# Nanobody variants against an Akkermansia N-acetyltransferase

The target was an N-acetyltransferase from Akkermansia, or one domain of it: MDSALLRNHDGAMIQQASREDFPAILKLQFLAFGEVAERLGLSTIPPLEQTLEQLQEEARNSVFLKYTENGRIVGSVRGCLDGRNACHVGKLIVDPSCRNRGLGRKLMQALEEHFRGQVAAYLLFTSADTPETLHLYRKLGYAELYRKEAGGMTTVFLEKKA

Starting nanobody, numbered sequentially along the chain: ELQLVESGGGLVQAGGSLTVSCAASGSTDNIYLMGWSRQAPGKERELVAEIRDDGSAVYADTVKGRFTISRDNAKNTLYLQMNSLKPEDTAMYYCAALVADPLLENWVRYWGQGTQVTVSG

In silico complex, binder last:
Amino acid sequence: MDSALLRNHDGAMIQQASREDFPAILKLQFLAFGEVAERLGLSTIPPLEQTLEQLQEEARNSVFLKYTENGRIVGSVRGCLDGRNACHVGKLIVDPSCRNRGLGRKLMQALEEHFRGQVAAYLLFTSADTPETLHLYRKLGYAELYRKEAGGMTTVFLEKKA
Amino acid sequence: ELQLVESGGGLVQAGGSLTVSCAASGSTDNIYLMGWSRQAPGKERELVAEIRDDGSAVYADTVKGRFTISRDNAKNTLYLQMNSLKPEDTAMYYCAALVADPLLENWVRYWGQGTQVTVSG
């Protein structure tokens, strides 16, 4: 029996989050978006202001996935369905210390696997000023639908049909 | 911030009709879709109908052919026309909106406080 297969299950795992995970997911959100706020020259942005109660309320209508490595949550993504069974994907977050290891791609692929056979499409948006994020989504098969200009900001909307 | 206020609920006899409405105010520019959900006592909240900003709509099987969702974009008001009402339609009816909020970098779902519809007979 090859024990290397068991090592992947023991050391790294993507699972649906439960109520007990939300404090850790919120802490990860603050860590990841703290860097975003710093790059923008802002003291705070709305993802840094979300309370645990607000996150728990969001979770009543969304599936959250967690990436756990050695007992720590180091990544998360969430999705909610609309009445046409399109999955609206939000807040793909990865611990800054774990970048460039493909965790974002793995989380997106796990979300797609979670919804396989249940959804017609995946919808998301991101800033035009995040070329690495746009590159990730394009590599995953997302296609640009349109852009929206507001307040000096360009938002790119993307879709992947299931 | 988006606010949703429902109105038009009330008591109606089985077989009757009622229209409920939902006024949206505040940051209405990024609403992707709006809809109605309902919750009867002791039951889970369930989707009733949903309409995208292109006017296309979907309905729960339990209300198809009896309920019509529509939206007046000029007034930012959502409507649900309910015909051939049954006692099983008795519930608190909630307006909802799904917003693509670029500042929050997330899809945000907003809910109203609900309006009661009671079908007797």
């Amino acid at each position: 029996m090859d024990s290397a297969l068991l090592r992947n299950h023991d050391g790294a795992m993507i699972q649906q989050a439960s109520r007990e995970d939300f404090p850790a997911i919120l802490k990860l959100q603050f860590l990841a978006f703290g860097e975003v706020a710093e790059r923008l020259g802002l003291s705070t942005i709305p993802p840094l202001e979300q309370t645990l109660e607000q996150l728990q309320e969001e979770a009543r209508n969304s599936v959250f996935l967690k990436y756990t490595e050695n007992g720590r949550i180091v990544g998360s993504v969430r999705g909610c369905l609309d009445g046409r069974n399109a999955c609206h994907v939000g807040k793909l977050i990865v611990d800054p210390s774990c970048r460039n290891r493909g965790l974002g791609r793995k989380l997106m692929q796990a979300l797609e696997e979670h919804f396989r056979g249940q959804v017609a499409a995946y919808l998301l948006f991101t800033s035009a000023d995040t070329p690495e994020t746009l590159h990730l989504y394009r590599k995953l098969g997302y296609a640009e639908l349109y852009r929206k200009e507001a307040g000096g900001m360009t938002t790119v909307f993307l879709e992947k049909k299931a | 911030e988006l606010q949703l206020v429902e109105s038009g609920g009330g008591l109606v006899q089985a077989g009757g009709s009622l229209t409920v409405s939902c006024a949206a105010s505040g940051s209405t520019d990024n609403i992707y879709l709006m809809g109605w959900s309902r919750q009867a006592p002791g039951k889970e909240r369930e989707l009733v109908a949903e309409i995208r900003d292109d006017g296309s709509a979907v309905y729960a099987d339990t209300v198809k052919g009896r309920f019509t969702i529509s939206r007046d974009n000029a007034k930012n008001t959502l409507y649900l026309q309910m015909n051939s009402l049954k006692p099983e339609d008795t519930a608190m009816y909630y307006c909802a909106a799904l917003v693509a909020d670029p500042l929050l970098e997330n899809w945000v779902r907003y809910w109203g406080q609900g309006t009661q519809v009671t079908v007797s007979g």

Nothing was measured in a lab; every structure and every effect came from computational prediction.

1. R109G edited CDR3 of the starting nanobody, where the arginine lay against target N61 and hydrogen-bonded to the backbone of target L81. The variant ranked far lower, and the starting sequence remained the working design. With glycine, the nanobody could not be placed reliably on the target. Losing the arginine's contacts and making the loop more flexible may both have contributed.

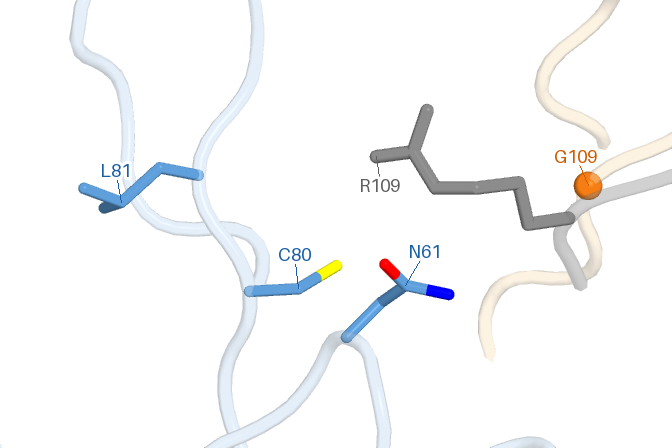
R109G beside target N61, C80 and L81, with the old side chain in gray, the new residue in orange and target residues in blue. These views use one predicted model apiece and draw its polar contacts as dashes; only those that persist from model to model count as bonds in the text.

2. N30L replaced a CDR1 asparagine that hydrogen-bonded to target K148. The modelled interface improved, and the edit entered the working design. Leucine rested against target K148, A150 and F157, a patch that probably suited a nonpolar side chain, since even lysine offers a hydrocarbon stem. Binder D29 also gained contact with target A150, binder Y32 reached target F157, and binder D53 formed a salt bridge with target K148.

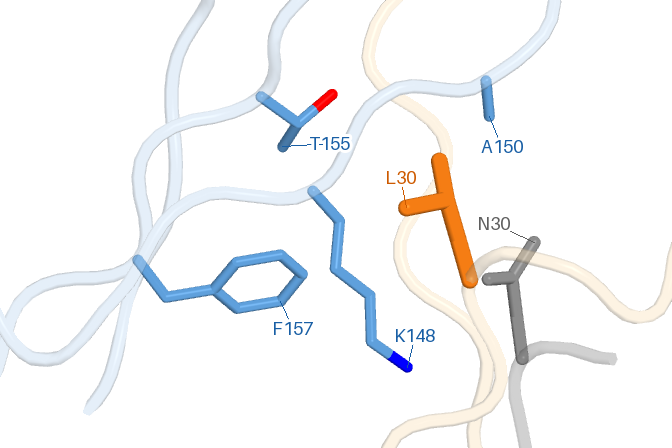
N30L with target K148, A150, T155 and F157.

3. S56Y put an aromatic ring in CDR2, in place of a serine hydrogen-bonded to target R84. It was predicted to be severely damaging, so serine stayed. No dependable binding arrangement emerged, leaving the tyrosine's contacts unknown. The ring may have been too bulky for a spot where a small hydroxyl had met the arginine.

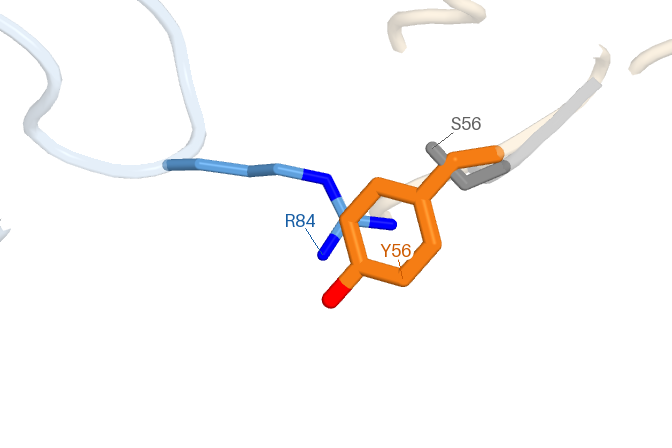
S56Y near target R84, with the variant laid onto the earlier design's pose.

4. N106W changed a CDR3 asparagine that hydrogen-bonded to target E58 and leaned on target K91. The modelled interface deteriorated sharply, and the edit was dropped. Tryptophan retained a hydrogen bond to E58 and touched target R78, G79, C80, V89, G90 and K91. Those wider contacts may have reflected crowding of a partly charged site better suited to a compact amide.

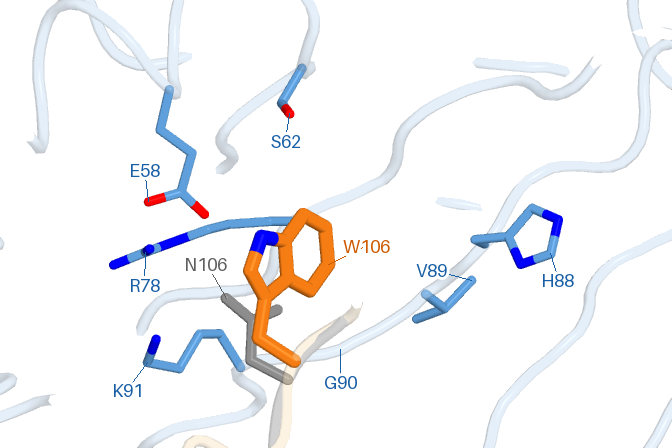
N106W among target E58, S62, R78, H88, V89, G90 and K91.

5. D101F replaced a CDR3 aspartate that only grazed target F125. The edit was expected to hurt badly and was not kept. Phenylalanine engaged F125 no more than aspartate had. Binder L103 gained contact with target M153, but binder L30 lost target F157 and binder E50 stopped resting against target D82. The local contacts did not explain so large a drop; perhaps aspartate helped shape the loop.

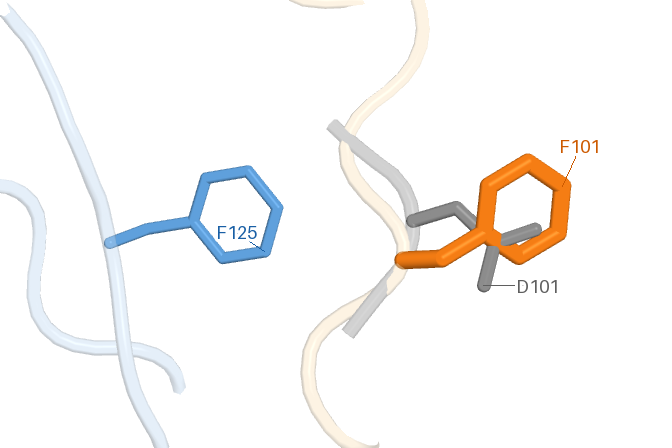
D101F next to target F125.

6. W107P exchanged a CDR3 tryptophan that lay across target H88, L123, L124, F125 and F157 and hydrogen-bonded to the backbone of target V89. This was predicted to destabilize the complex greatly, so tryptophan stayed. Proline reached only F125. In CDR1, binder I31 and Y32 gained contacts while D29 and L30 lost some. Proline probably left much of the strand surface uncovered, and it could not donate the hydrogen bond.

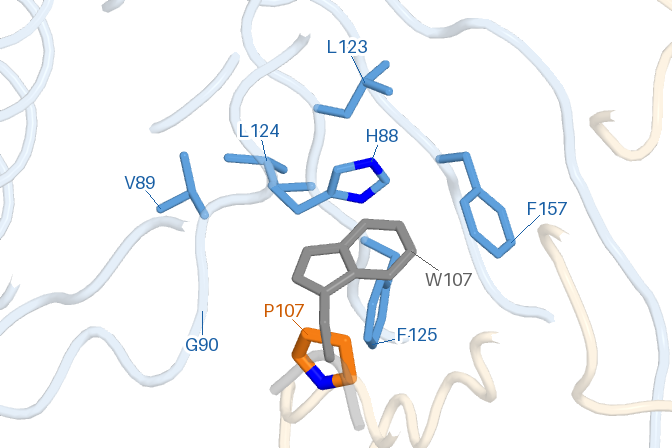
W107P with target H88, V89, G90, L123, L124, F125 and F157.

7. A57L enlarged a CDR2 alanine whose backbone hydrogen-bonded to target R84. The variant ranked about level with the working design and was not adopted. Leucine made no lasting target contact. Elsewhere, the backbone of binder I31 gained a hydrogen bond to target K148, and binder E50 no longer rested against target D82. The side chain at position 57 seemed to contribute little.

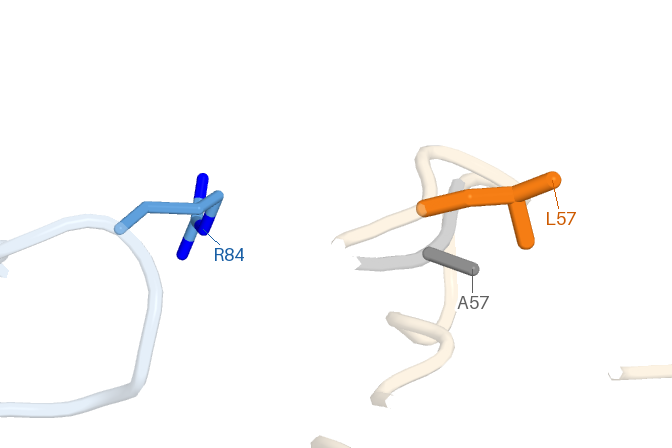
A57L beside target R84.

8. A100I added bulk to a CDR3 alanine nestled against target F125 and F157. The result ranked far below the working design, which kept alanine. The prediction gave no trustworthy placement for this variant. A likely reading was that the two aromatic rings left room for a methyl group but not for a branched side chain, however nonpolar.

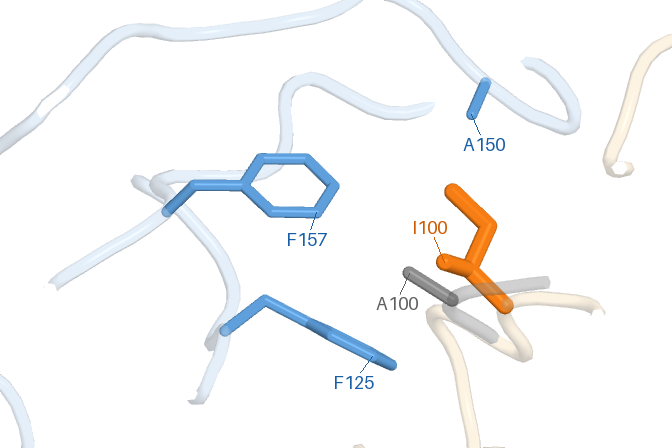
A100I with target F125, A150 and F157.

9. Y32F removed the hydroxyl from a CDR1 tyrosine that touched target H88, L123 and F157. The modelled interface improved greatly, and the edit joined N30L in the working design. Phenylalanine kept those contacts and added target Y146. In CDR2, the backbone hydrogen bond to target R84 shifted from binder A57 to S56. The ring probably settled better into this largely nonpolar site without a hydroxyl that needed room and a polar partner.

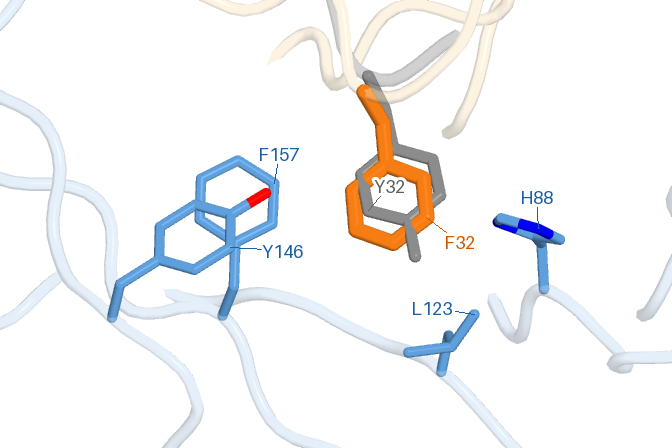
Y32F among target H88, L123, Y146 and F157.

10. L104I moved the branch point of a CDR3 leucine that sat against target P46 and P47 and hydrogen-bonded through its backbone to target K91. The edit was predicted to be tolerated, with no real gain, and leucine stayed. Isoleucine touched both prolines but lacked the hydrogen bond. The proline surface apparently accepted either aliphatic shape.

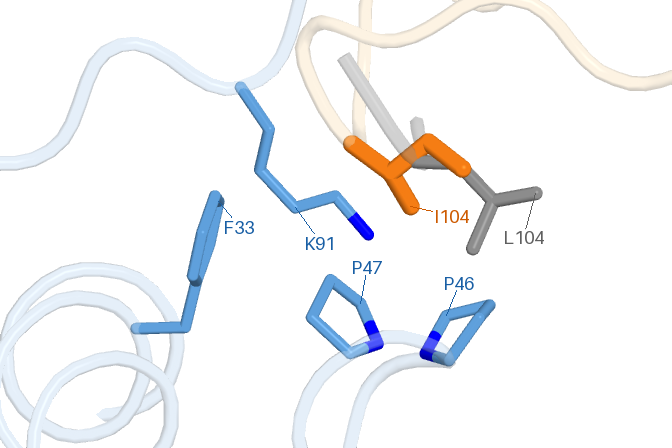
L104I with target F33, P46, P47 and K91.

11. F32W enlarged the CDR1 ring that now contacted target H88, L123, Y146 and F157. It was predicted to be highly damaging, and the working design retained phenylalanine. Tryptophan touched the same residues, while binder D29 lost contact with target A150. Those contacts hardly accounted for the size of the drop. Taken with the tyrosine result, it suggested a site that fitted phenylalanine closely and disfavored larger, more polar rings.

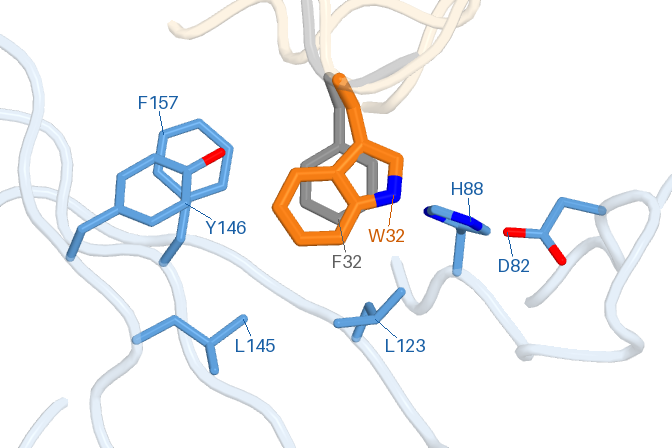
F32W with target D82, H88, L123, L145, Y146 and F157.

12. L30G removed the CDR1 side chain that lay against target K148, A150 and F157. The variant ranked lower and was set aside. Glycine held no consistent contact with the target; binder D29 also lost target A150, and binder F32 lost target Y146. Since leucine outranked both glycine and asparagine, its nonpolar bulk probably covered the patch and helped position its neighbors.

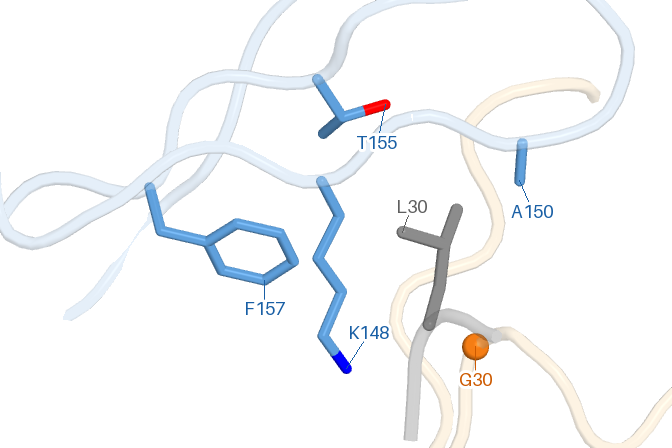
L30G beside target K148, A150, T155 and F157.

13. D29Y replaced a CDR1 aspartate that touched target A150 and hydrogen-bonded through its backbone to target K148. The edit was expected to hurt, so aspartate remained. Tyrosine found no stable partner on the target. Although the lost hydrogen bond belonged to the main chain, it may have depended on a loop shape that the larger side chain disturbed.

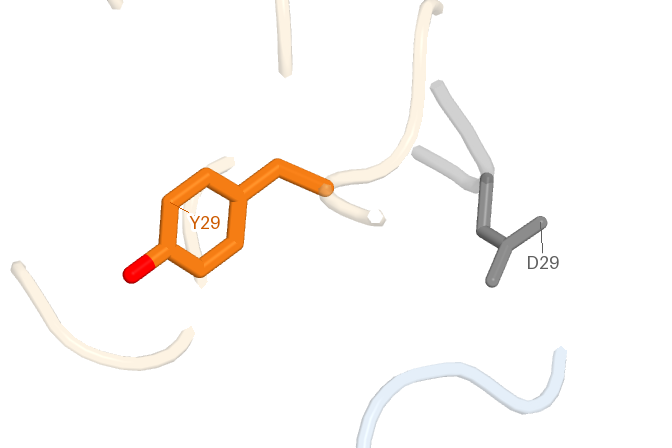
D29Y with the old binder laid onto the new pose and no target residue close enough to be drawn.

14. L33F changed a CDR1 leucine that rested against target D82. The modelled interface deteriorated, and the edit was not carried forward. The binder's new phenylalanine still touched D82 and gained no other partner, so the contacts left the result unexplained. A larger, rigid ring may have fitted less comfortably beside the aspartate.

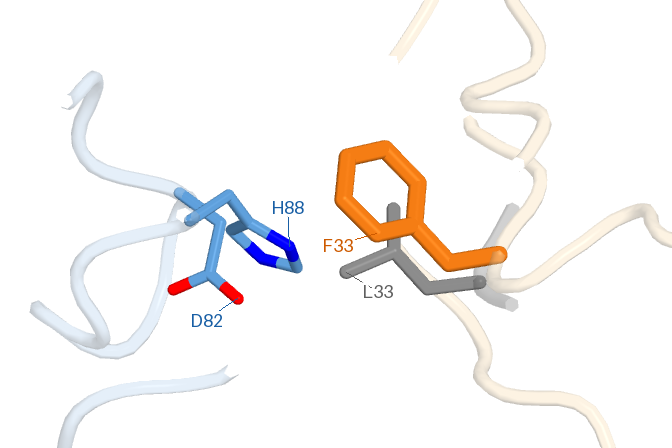
Binder edit L33F with target D82 and H88.

15. E105S shortened a CDR3 glutamate that lay against target F33 and shared a backbone-to-backbone hydrogen bond with target K91. The modelled interface was essentially unchanged, and the working design kept glutamate. Serine preserved both interactions, which suggested that main-chain placement mattered more here than side-chain length or charge.

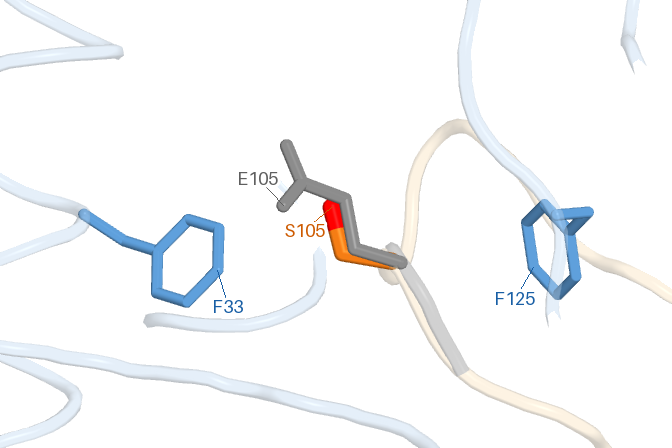
E105S near target F33 and F125.

16. A57Q put a longer, polar side chain on the CDR2 alanine, which by then only brushed target R84. It was predicted to be tolerated but brought no advantage, and alanine stayed. Glutamine likewise skimmed R84, while binder R52 stopped lying against that arginine and binder S56 lost its backbone hydrogen bond to it. As with leucine, the side chain probably sat too far out to matter.

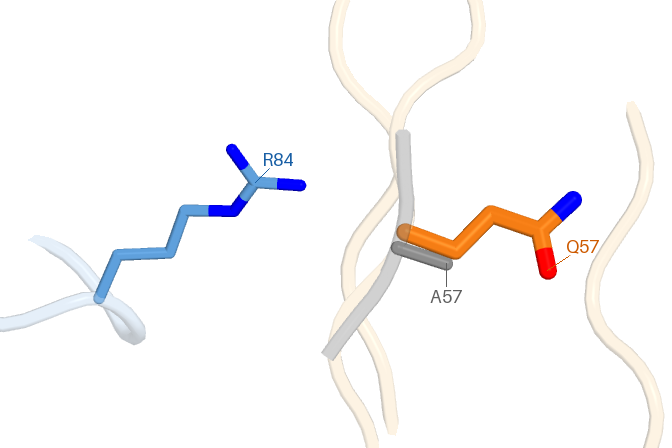
A57Q next to target R84.

The best design carried N30L and Y32F, had a confidently predicted interface and ranked far higher than the start: ELQLVESGGGLVQAGGSLTVSCAASGSTDLIFLMGWSRQAPGKERELVAEIRDDGSAVYADTVKGRFTISRDNAKNTLYLQMNSLKPEDTAMYYCAALVADPLLENWVRYWGQGTQVTVSG

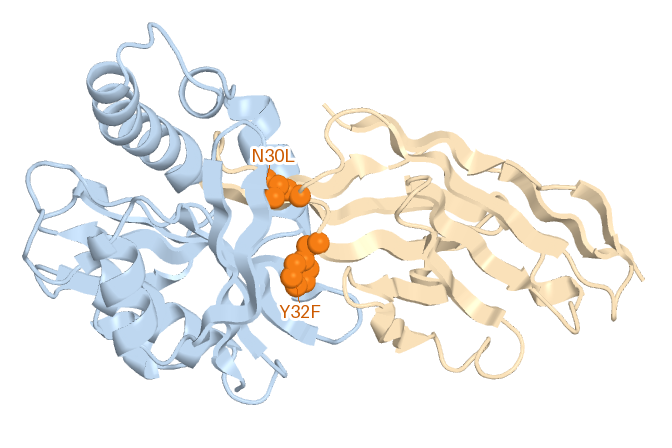
The whole final complex, with the target in pale blue, the binder in pale orange and the changed side chains, L30 and F32, as orange spheres.

The predictions favored closely fitted nonpolar side chains over the target strands bearing H88, L123, F125, Y146 and F157. On the binder, that meant leucine at 30, phenylalanine at 32, a small alanine at 100 and tryptophan at 107, which also supplied a hydrogen bond to the target backbone. Compact polar residues were preferred to aromatics opposite charged groups, with binder S56 facing target R84 and binder N106 facing target E58. Salt bridges from binder R52 to target D82 and binder D53 to target K148 were also present, though neither binder residue was edited.

The predictions also favored keeping binder D29, L33, D101 and R109, although the last two had no substantial contact in the final complex. Binder positions 57, 104 and 105 tolerated the edits tried without benefiting. The main thing to avoid was added bulk at binder 29, 32, 33, 56, 100, 101 or 106, even where it preserved or widened the contacts. Glycine at 30 or 109 and proline at 107 were likewise predicted to weaken the complex.